# A minibinder against an HK97 gp10 family phage protein

## The target surface

The binder covers a largely hydrophobic surface formed by helices from both ends of the target chain. Leucine, methionine, valine and aromatic side chains fill the middle, while charged residues and a polar loop line the rim. The target is a phage protein of the HK97 gp10 family from Methanosarcina, possibly a single domain of it.

Target sequence: MADVFRVDVKGIKELQAKFRQIDFEMQQILSQATSAGAAVVVREAKINVGRGHPDYPERITGATMRNIREVRKEKSATKCVSQVGGTLEHMMRLEKGFMDTDRMGRRFHQPPRPFLRPALDENEEEIKKAFEEKVKQVLRKYG

Starting binder sequence: MDELKKRAIKPGLEMLLLGLKGKPPEKEVEKNTEDLKEIYEEAEEELREAREKGESEEEIERLERNVRFVEDETEYVERIARQ

Predicted complex (target, then binder):
Amino acid sequence: MADVFRVDVKGIKELQAKFRQIDFEMQQILSQATSAGAAVVVREAKINVGRGHPDYPERITGATMRNIREVRKEKSATKCVSQVGGTLEHMMRLEKGFMDTDRMGRRFHQPPRPFLRPALDENEEEIKKAFEEKVKQVLRKYG
Amino acid sequence: MDELKKRAIKPGLEMLLLGLKGKPPEKEVEKNTEDLKEIYEEAEEELREAREKGESEEEIERLERNVRFVEDETEYVERIARQ
């Protein structure tokens, strides 16, 4: 799998320094809740890129939109993290821009037009709410 | 999952939710701490009884893990309360 730009969605930033050891059963619950937060990032990133990009046709931005997903979960005694991103080679160029030179010596500069980082940074409250609602859902099963 | 562990998860999750919203209300800290104390005492009694009966090493280890689990949940609740 090619490396693709991705962002980490962490579920309990304020409390992670207070954890010494997360039990296996709690890891499962927190991983589910973290993925609920990641789903917000996926949705918002799709909206951002779905608006289009001046340097790319709709077939490319549409392919990007469809490819945005939760690409990895990390679960351990000390953290639960979901990673959101994608697998298409051009996604990093869209996010971060690039500079290149053609064979006539002309420089191409594509400025950054982030779609993924803002989905995380601008939606922290919604992500936290999705996490909390998932925990509440699980809590109802425990009575 | 062990039934005792299932009972201890609830106070832990409640404190997690409260801790995300700031310092938990003292009333809720007391409730969750009391719940964990009761569960801890039950876990200790089960372990004590199993040792007295000479239960298998596997059963003793399981019960010891239950005690440690509840201790970890209690420490977690206390850390959230001290923030």

The binder has 83 residues and meets the target mainly through helices 1 and 3. Every mutation is made in the binder, and each mutant is compared with the parent sequence, meaning the best design up to that point. All structures and binding effects here are predictions, and experiments might show otherwise.

## The hydrophobic centre and the face of helix 3

Is the L13W mutant a stronger binder? Leu13, on binder helix 1, nestles among target Met26, Ile29, Val135 and Leu139. No, it is predicted to be weaker. The mutant cannot be placed reliably on the target, so its contacts are unknown, though tryptophan may simply be too bulky here.

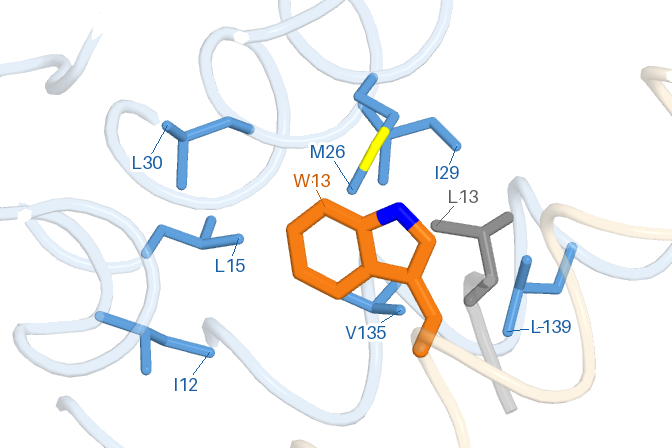
L13W, with the old side chain in gray, the new one in orange, and target residues including Met26, Ile29, Val135 and Leu139 in blue. Here and below, any dashes link polar atoms that lie close in one sampled model; only those that persist from model to model count as bonds in the text.

Would E73M/Y76M make binding worse or better? On binder helix 3, Glu73 only grazes target Met26, and Tyr76 rests on target Phe19. Much better, by prediction, and this mutant becomes the parent sequence. Met73 now packs against target Met26, as does binder Phe69, while binder Met76 lies against target Lys18 and Phe19. Replacing a carboxylate with a flexible, nonpolar chain plausibly suits the target's methionine, although this pair alone cannot show which mutation matters.

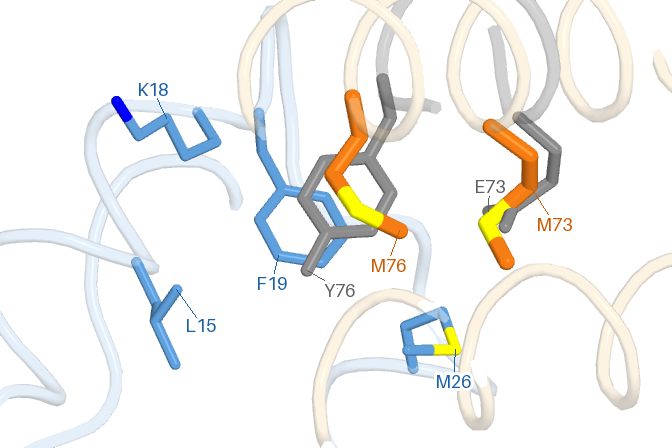
E73M/Y76M beside target Leu15, Lys18, Phe19 and Met26.

Is L13F positive, negative or null for affinity? Binder Leu13 still bridges target Met26 and Ile29 on one side and Val135 and Leu139 on the other. Negative, the prediction says. The ring keeps those partners and adds target Leu30, but binder Lys10 and Glu14 lose their hold on target Leu139. The larger side chain may reach deeper at its neighbours' expense.

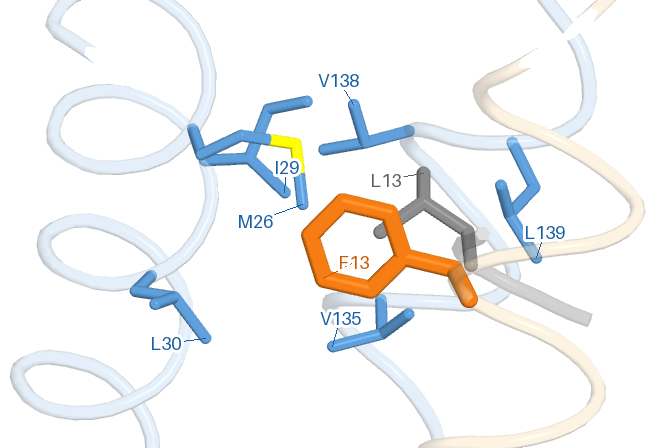
L13F among target Met26, Ile29, Leu30, Val135 and Leu139.

Does L17V/M73I enhance affinity, reduce it or leave it unchanged? Leu17, on binder helix 1, touches target Glu132, Val135 and Lys136, and binder Met73 touches target Met26. Computed affinity falls sharply. Valine keeps the same partners, but isoleucine hardly reaches target Met26, and binder Phe69 loses that contact. Both replacements branch close to the backbone and offer less reach, so either could be responsible.

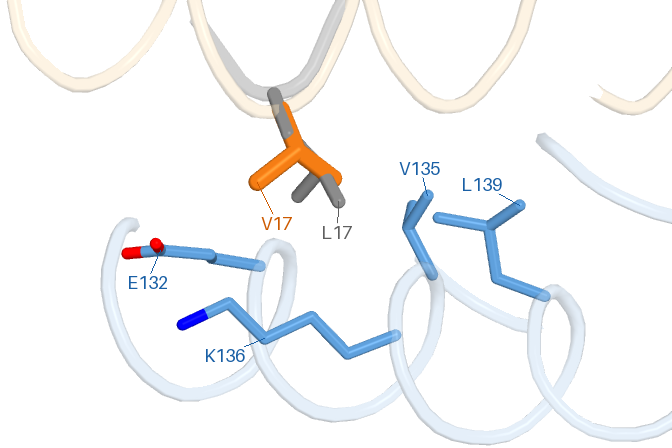
L17V facing target Glu132, Val135, Lys136 and Leu139.

Might M73I alone, replacing the methionine that leans on target Met26, be expected to bind more poorly? Yes, much poorer binding is expected. Isoleucine again only brushes Met26, and binder Leu16 and Met76 lose contact with target Phe19 and Lys18, respectively. Being hydrophobic is apparently not enough, and methionine's length and flexibility probably matter.

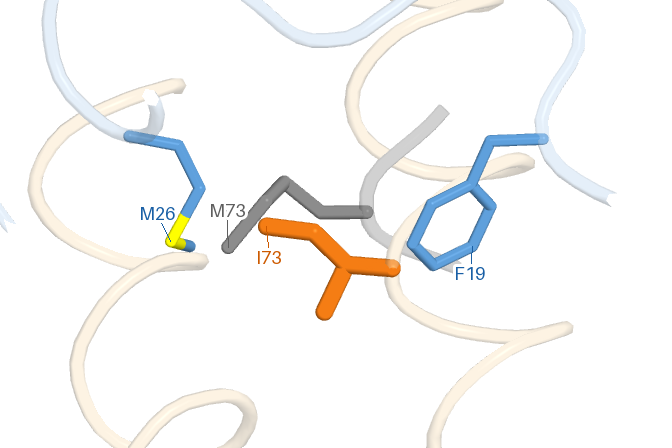
M73I next to target Phe19 and Met26.

## The polar loop and the flanking helices

Is the R68N/F69R mutant a stronger binder? On binder helix 3, Arg68 skims target Arg20, while Phe69 lies against target Asp23 and Met26. No, it is predicted to be far weaker. Asparagine makes no lasting contact, and the new arginine touches Asp23 but not Met26. The salt bridge from binder Lys5 to target Asp23 also disappears. Losing the ring's nonpolar packing is a plausible cause, though the two mutations are not separated.

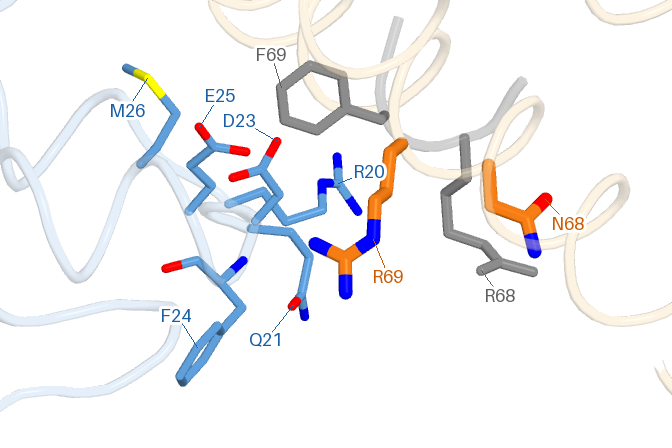
R68N/F69R near target Arg20, Gln21, Asp23 and Met26.

Would L17F make binding worse or better? Binder Leu17 sits on target Val135, between Glu132 and Lys136. Far worse, according to the prediction. Phenylalanine touches the two charged residues but misses Val135, suggesting that a rigid ring cannot settle onto the hydrophobic floor between them.

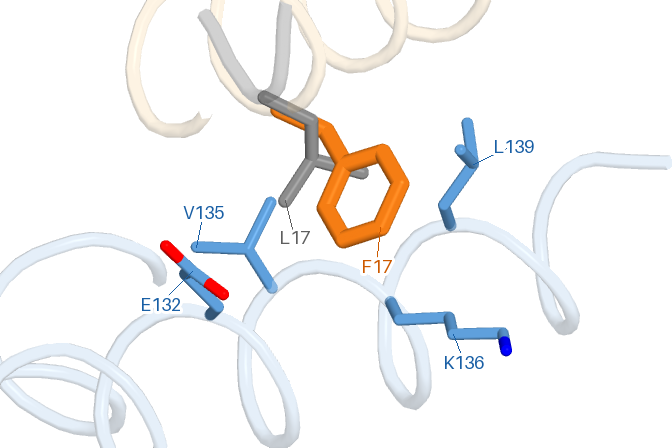
L17F opposite target Glu132, Val135, Lys136 and Leu139.

Does D35R/D72I rate as positive, negative or null for affinity? Asp35, on binder helix 2, has no stable target contact, and Asp72, on helix 3, just reaches target Arg20 and Gln21. Strongly negative, as modelled. The arginine finds no steady partner, while isoleucine settles against target Asp23, which loses its salt bridge to binder Lys5. A nonpolar group may disturb that charged pair, although the charge reversal on helix 2 could also contribute.

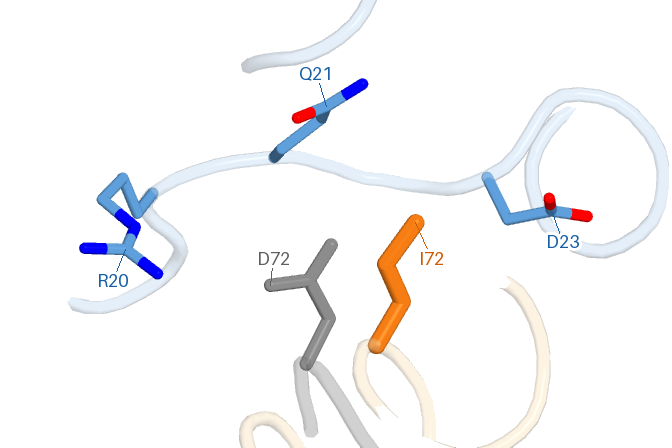
D72I beside target Arg20, Gln21 and Asp23.

Is M73I/I80D affinity-enhancing, affinity-reducing or neutral? Binder Met73 covers target Met26, and Ile80, farther along helix 3, contacts target Leu15 and Lys18. It is predicted to reduce affinity greatly. No dependable bound arrangement emerges. A carboxylate beside target Leu15 is probably unfavorable, but M73I is already costly alone, so the share due to I80D is unknown.

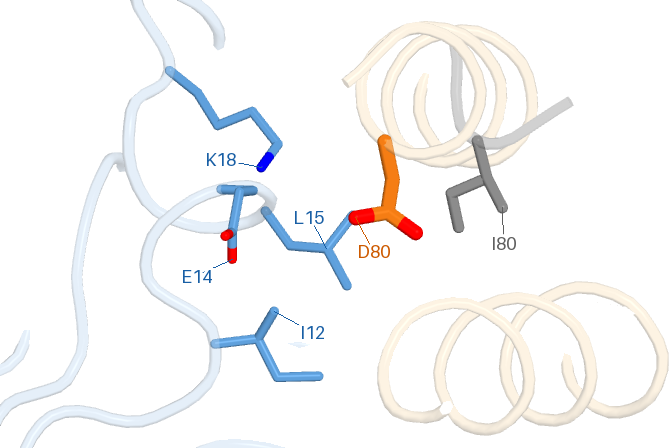
I80D with target Ile12, Glu14, Leu15 and Lys18.

## Along helix 1 and around the rim

Might I9Q be expected to bind more poorly? Ile9, on binder helix 1, fits against target Ile29 and Tyr142. Yes, far poorer binding is expected. Glutamine stays against Tyr142 and hydrogen-bonds to it, but gives up Ile29, and binder Lys6 loses its contact with that tyrosine. The new bond seemingly cannot repay the lost nonpolar packing.

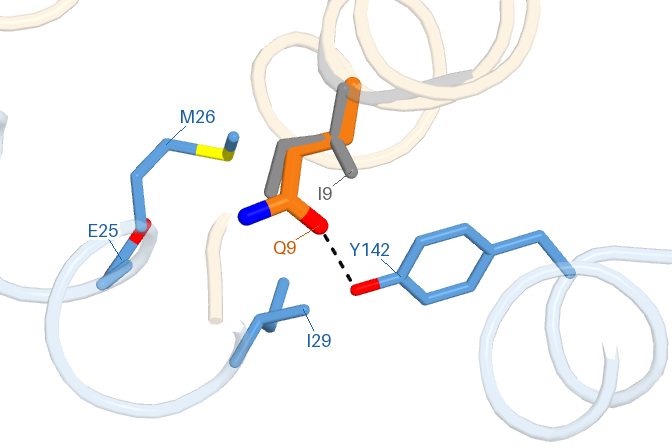
I9Q among target Glu25, Met26, Ile29 and Tyr142.

Is the I9L mutant a stronger binder? It replaces the same isoleucine, between target Ile29 and Tyr142, with an isomer. No, it is computed to be much weaker. Leucine keeps both partners, so the local contacts do not explain the result. Farther along the helix, binder Leu16 parts from target Phe19, and binder Leu20 from target Lys128 and Glu132, hinting that different branching shifts how the helix sits.

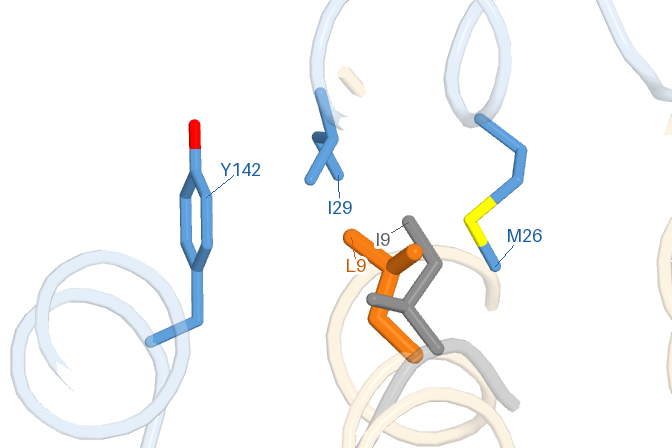
I9L against target Met26, Ile29 and Tyr142.

Would L17S, which replaces the leucine contacting target Glu132, Val135 and Lys136, make binding worse or better? Much worse, in the prediction. Serine scarcely reaches any of them. It is probably too small and polar to cover the valine and the aliphatic stems of the charged side chains.

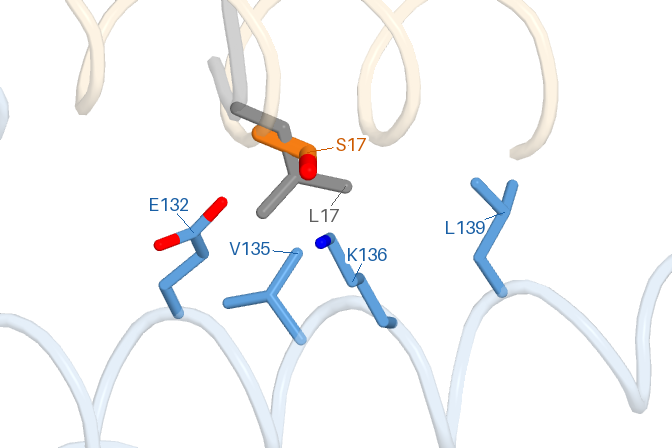
L17S facing target Glu132, Val135, Lys136 and Leu139.

Is K10L positive, negative or null for affinity? Lys10, on binder helix 1, lies along target Leu139 and Tyr142 and hydrogen-bonds to the backbone of target Gly143. The predicted effect is strongly negative. The complex is too uncertain for new contacts to be read. Lysine offers both a nonpolar stem and a polar tip, and leucine can presumably stand in for only the stem.

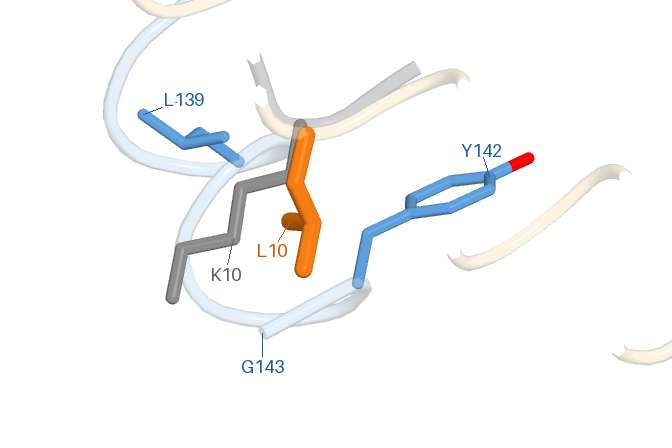
K10L beside target Leu139, Tyr142 and Gly143.

Does F69K enhance affinity, reduce it or leave it unchanged? The ring of binder Phe69 spans target Asp23 and Met26. Modelled affinity drops steeply. Lysine makes only glancing contact with target Asp23 and Glu25, and binder Lys5 loses its salt bridge. Although the nearby surface is acidic, it appears to favor a broad nonpolar face at this position over another positive charge.

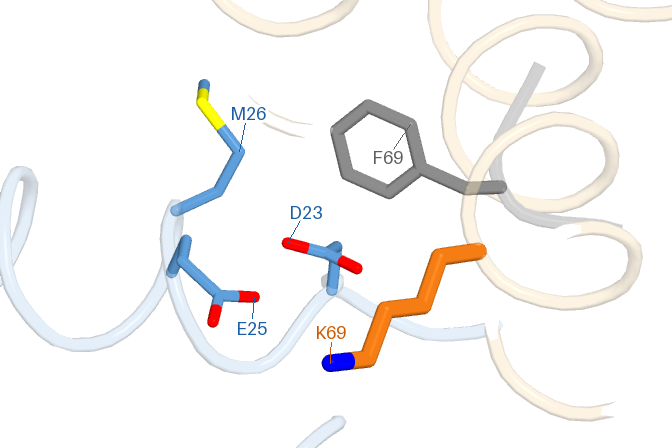
F69K near target Asp23, Glu25 and Met26.

Might L20V be expected to bind more poorly? Leu20, late in binder helix 1, touches target Leu15, Lys128, Phe131 and Glu132, and its backbone hydrogen-bonds to Lys128. Yes, considerably poorer binding is expected. Valine keeps the packing partners but loses the hydrogen bond, while binder Ile9 and Phe69 separate from target Ile29 and Met26, respectively. The binder may have to shift to seat the shorter side chain.

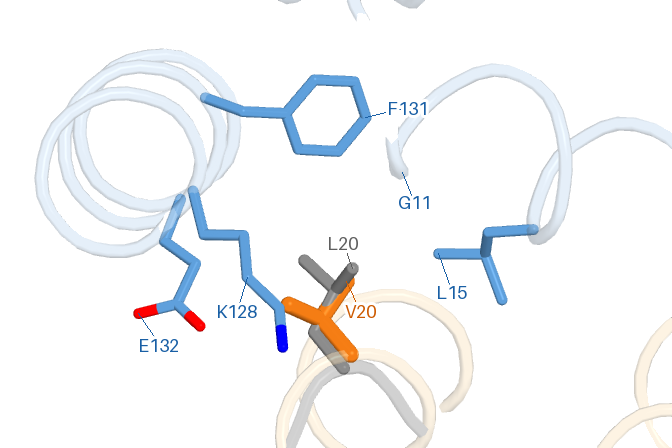
L20V among target Leu15, Lys128, Phe131 and Glu132.

## The adjoining faces of helices 1 and 3

Is the L16A/Q83E mutant a stronger binder? Leu16, on binder helix 1, contacts target Leu15 and Phe19, and the binder's terminal Gln83 touches target Lys18. No, weaker binding is predicted. Alanine retains both neighbours and glutamate forms a salt bridge with Lys18, but binder Met1 leaves target Glu25 and Tyr142. Lost hydrophobic bulk may outweigh the new charge pair, though neither mutation is tested alone.

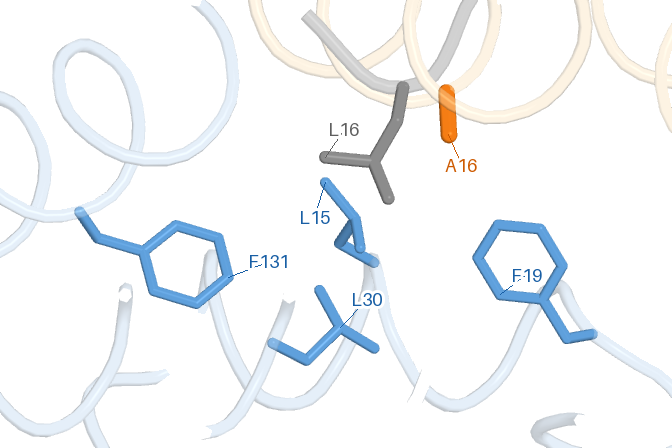
L16A with target Leu15, Phe19, Leu30 and Phe131.

Would L13I make binding worse or better? Binder Leu13 reaches target Met26, Ile29, Val135 and Leu139. Far worse, as computed. Isoleucine misses Ile29, and binder Glu14 no longer meets target Leu139. The volume is unchanged, so branching nearer the backbone is the likely difficulty.

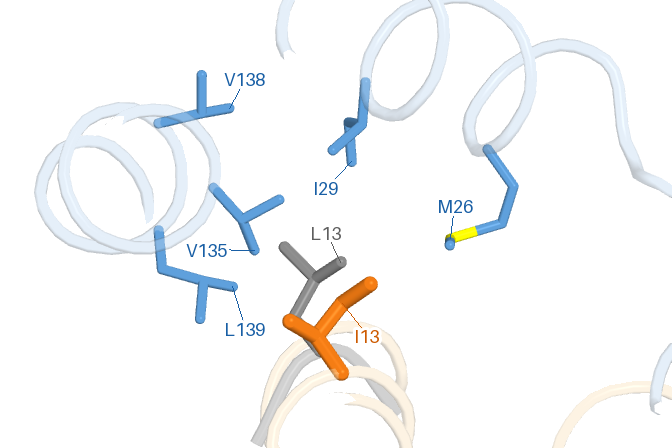
L13I among target Met26, Ile29, Val135 and Leu139.

Does M76Y rate as positive, negative or null for affinity? It restores the starting tyrosine where binder Met76 touches target Lys18 and Phe19. Positive, by prediction, and this mutant becomes the parent sequence. Tyrosine keeps both partners, packs against target Leu15 and hydrogen-bonds to that residue's backbone, a combination that probably explains the gain. E73M is now the only difference from the start, so the earlier improvement can be credited to it.

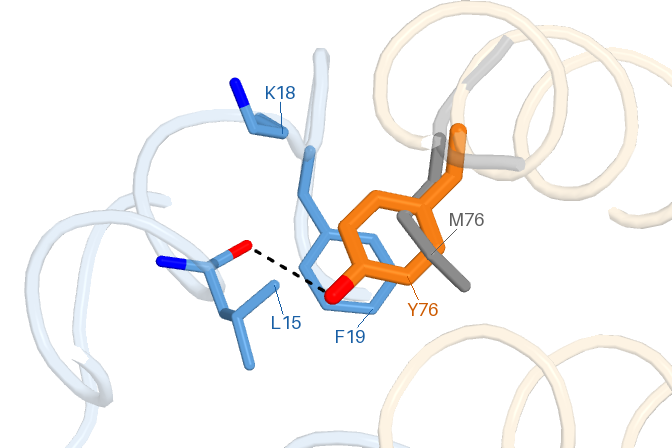
M76Y beside target Leu15, Lys18 and Phe19.

Is L13V affinity-enhancing, affinity-reducing or neutral? In the new parent sequence, Leu13 still contacts target Met26, Ile29, Val135 and Leu139. It is predicted to be strongly affinity-reducing. Valine falls short of Ile29, and binder Lys10 and Glu14 lose contact with target Tyr142 and Leu139, respectively. Like isoleucine, it seems unable to span the pocket.

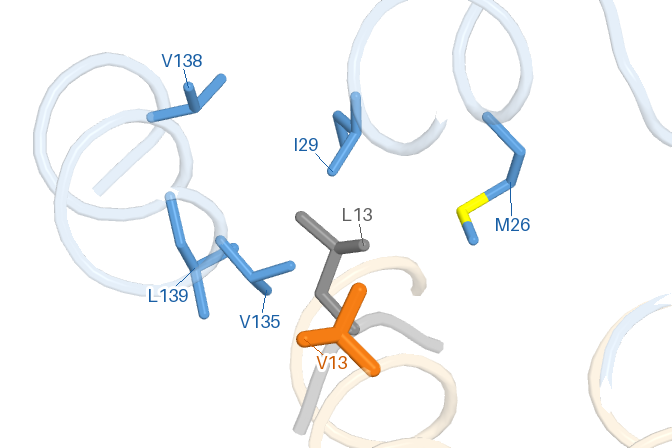
L13V among target Met26, Ile29, Val135 and Leu139.

## The whole interface

The best design is the starting binder with E73M alone. It is predicted to bind far better than the start, and its interface is modelled with confidence.

Final binder sequence: MDELKKRAIKPGLEMLLLGLKGKPPEKEVEKNTEDLKEIYEEAEEELREAREKGESEEEIERLERNVRFVEDMTEYVERIARQ

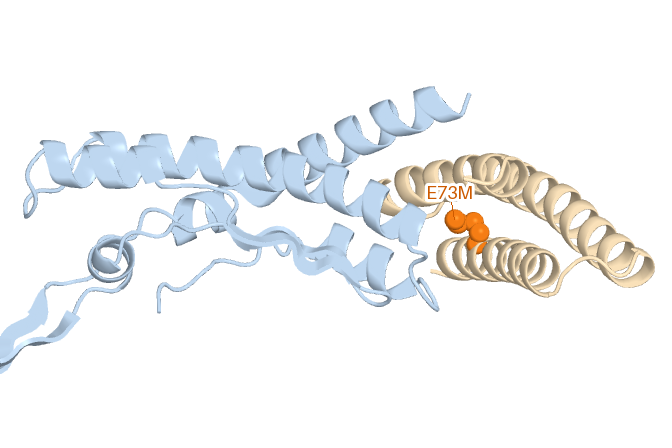
The final complex, with the target in pale blue, the binder in pale orange and the E73M side chain as orange spheres.

The predictions favor closely fitted aliphatic side chains along binder helix 1: isoleucine at position 9 and leucine at 13, 17, 20 and probably 16. Shape counts as well as hydrophobicity, since even exchanging leucine and isoleucine at 9 or 13 greatly lowers computed affinity. At the rim, they favor keeping binder Lys10 for its hydrogen bond to target Gly143, and probably binder Lys5 for its salt bridge with target Asp23.

On helix 3, they favor a long, flexible methionine at 73 and a phenylalanine at 69, both covering target Met26, and a tyrosine at 76 that can pack while bonding to the backbone of target Leu15. They argue against aromatic or beta-branched residues at binder positions 13 and 17, valine at 20, glutamate or isoleucine at 73, and polar or charged replacements at 9, 17 and 69.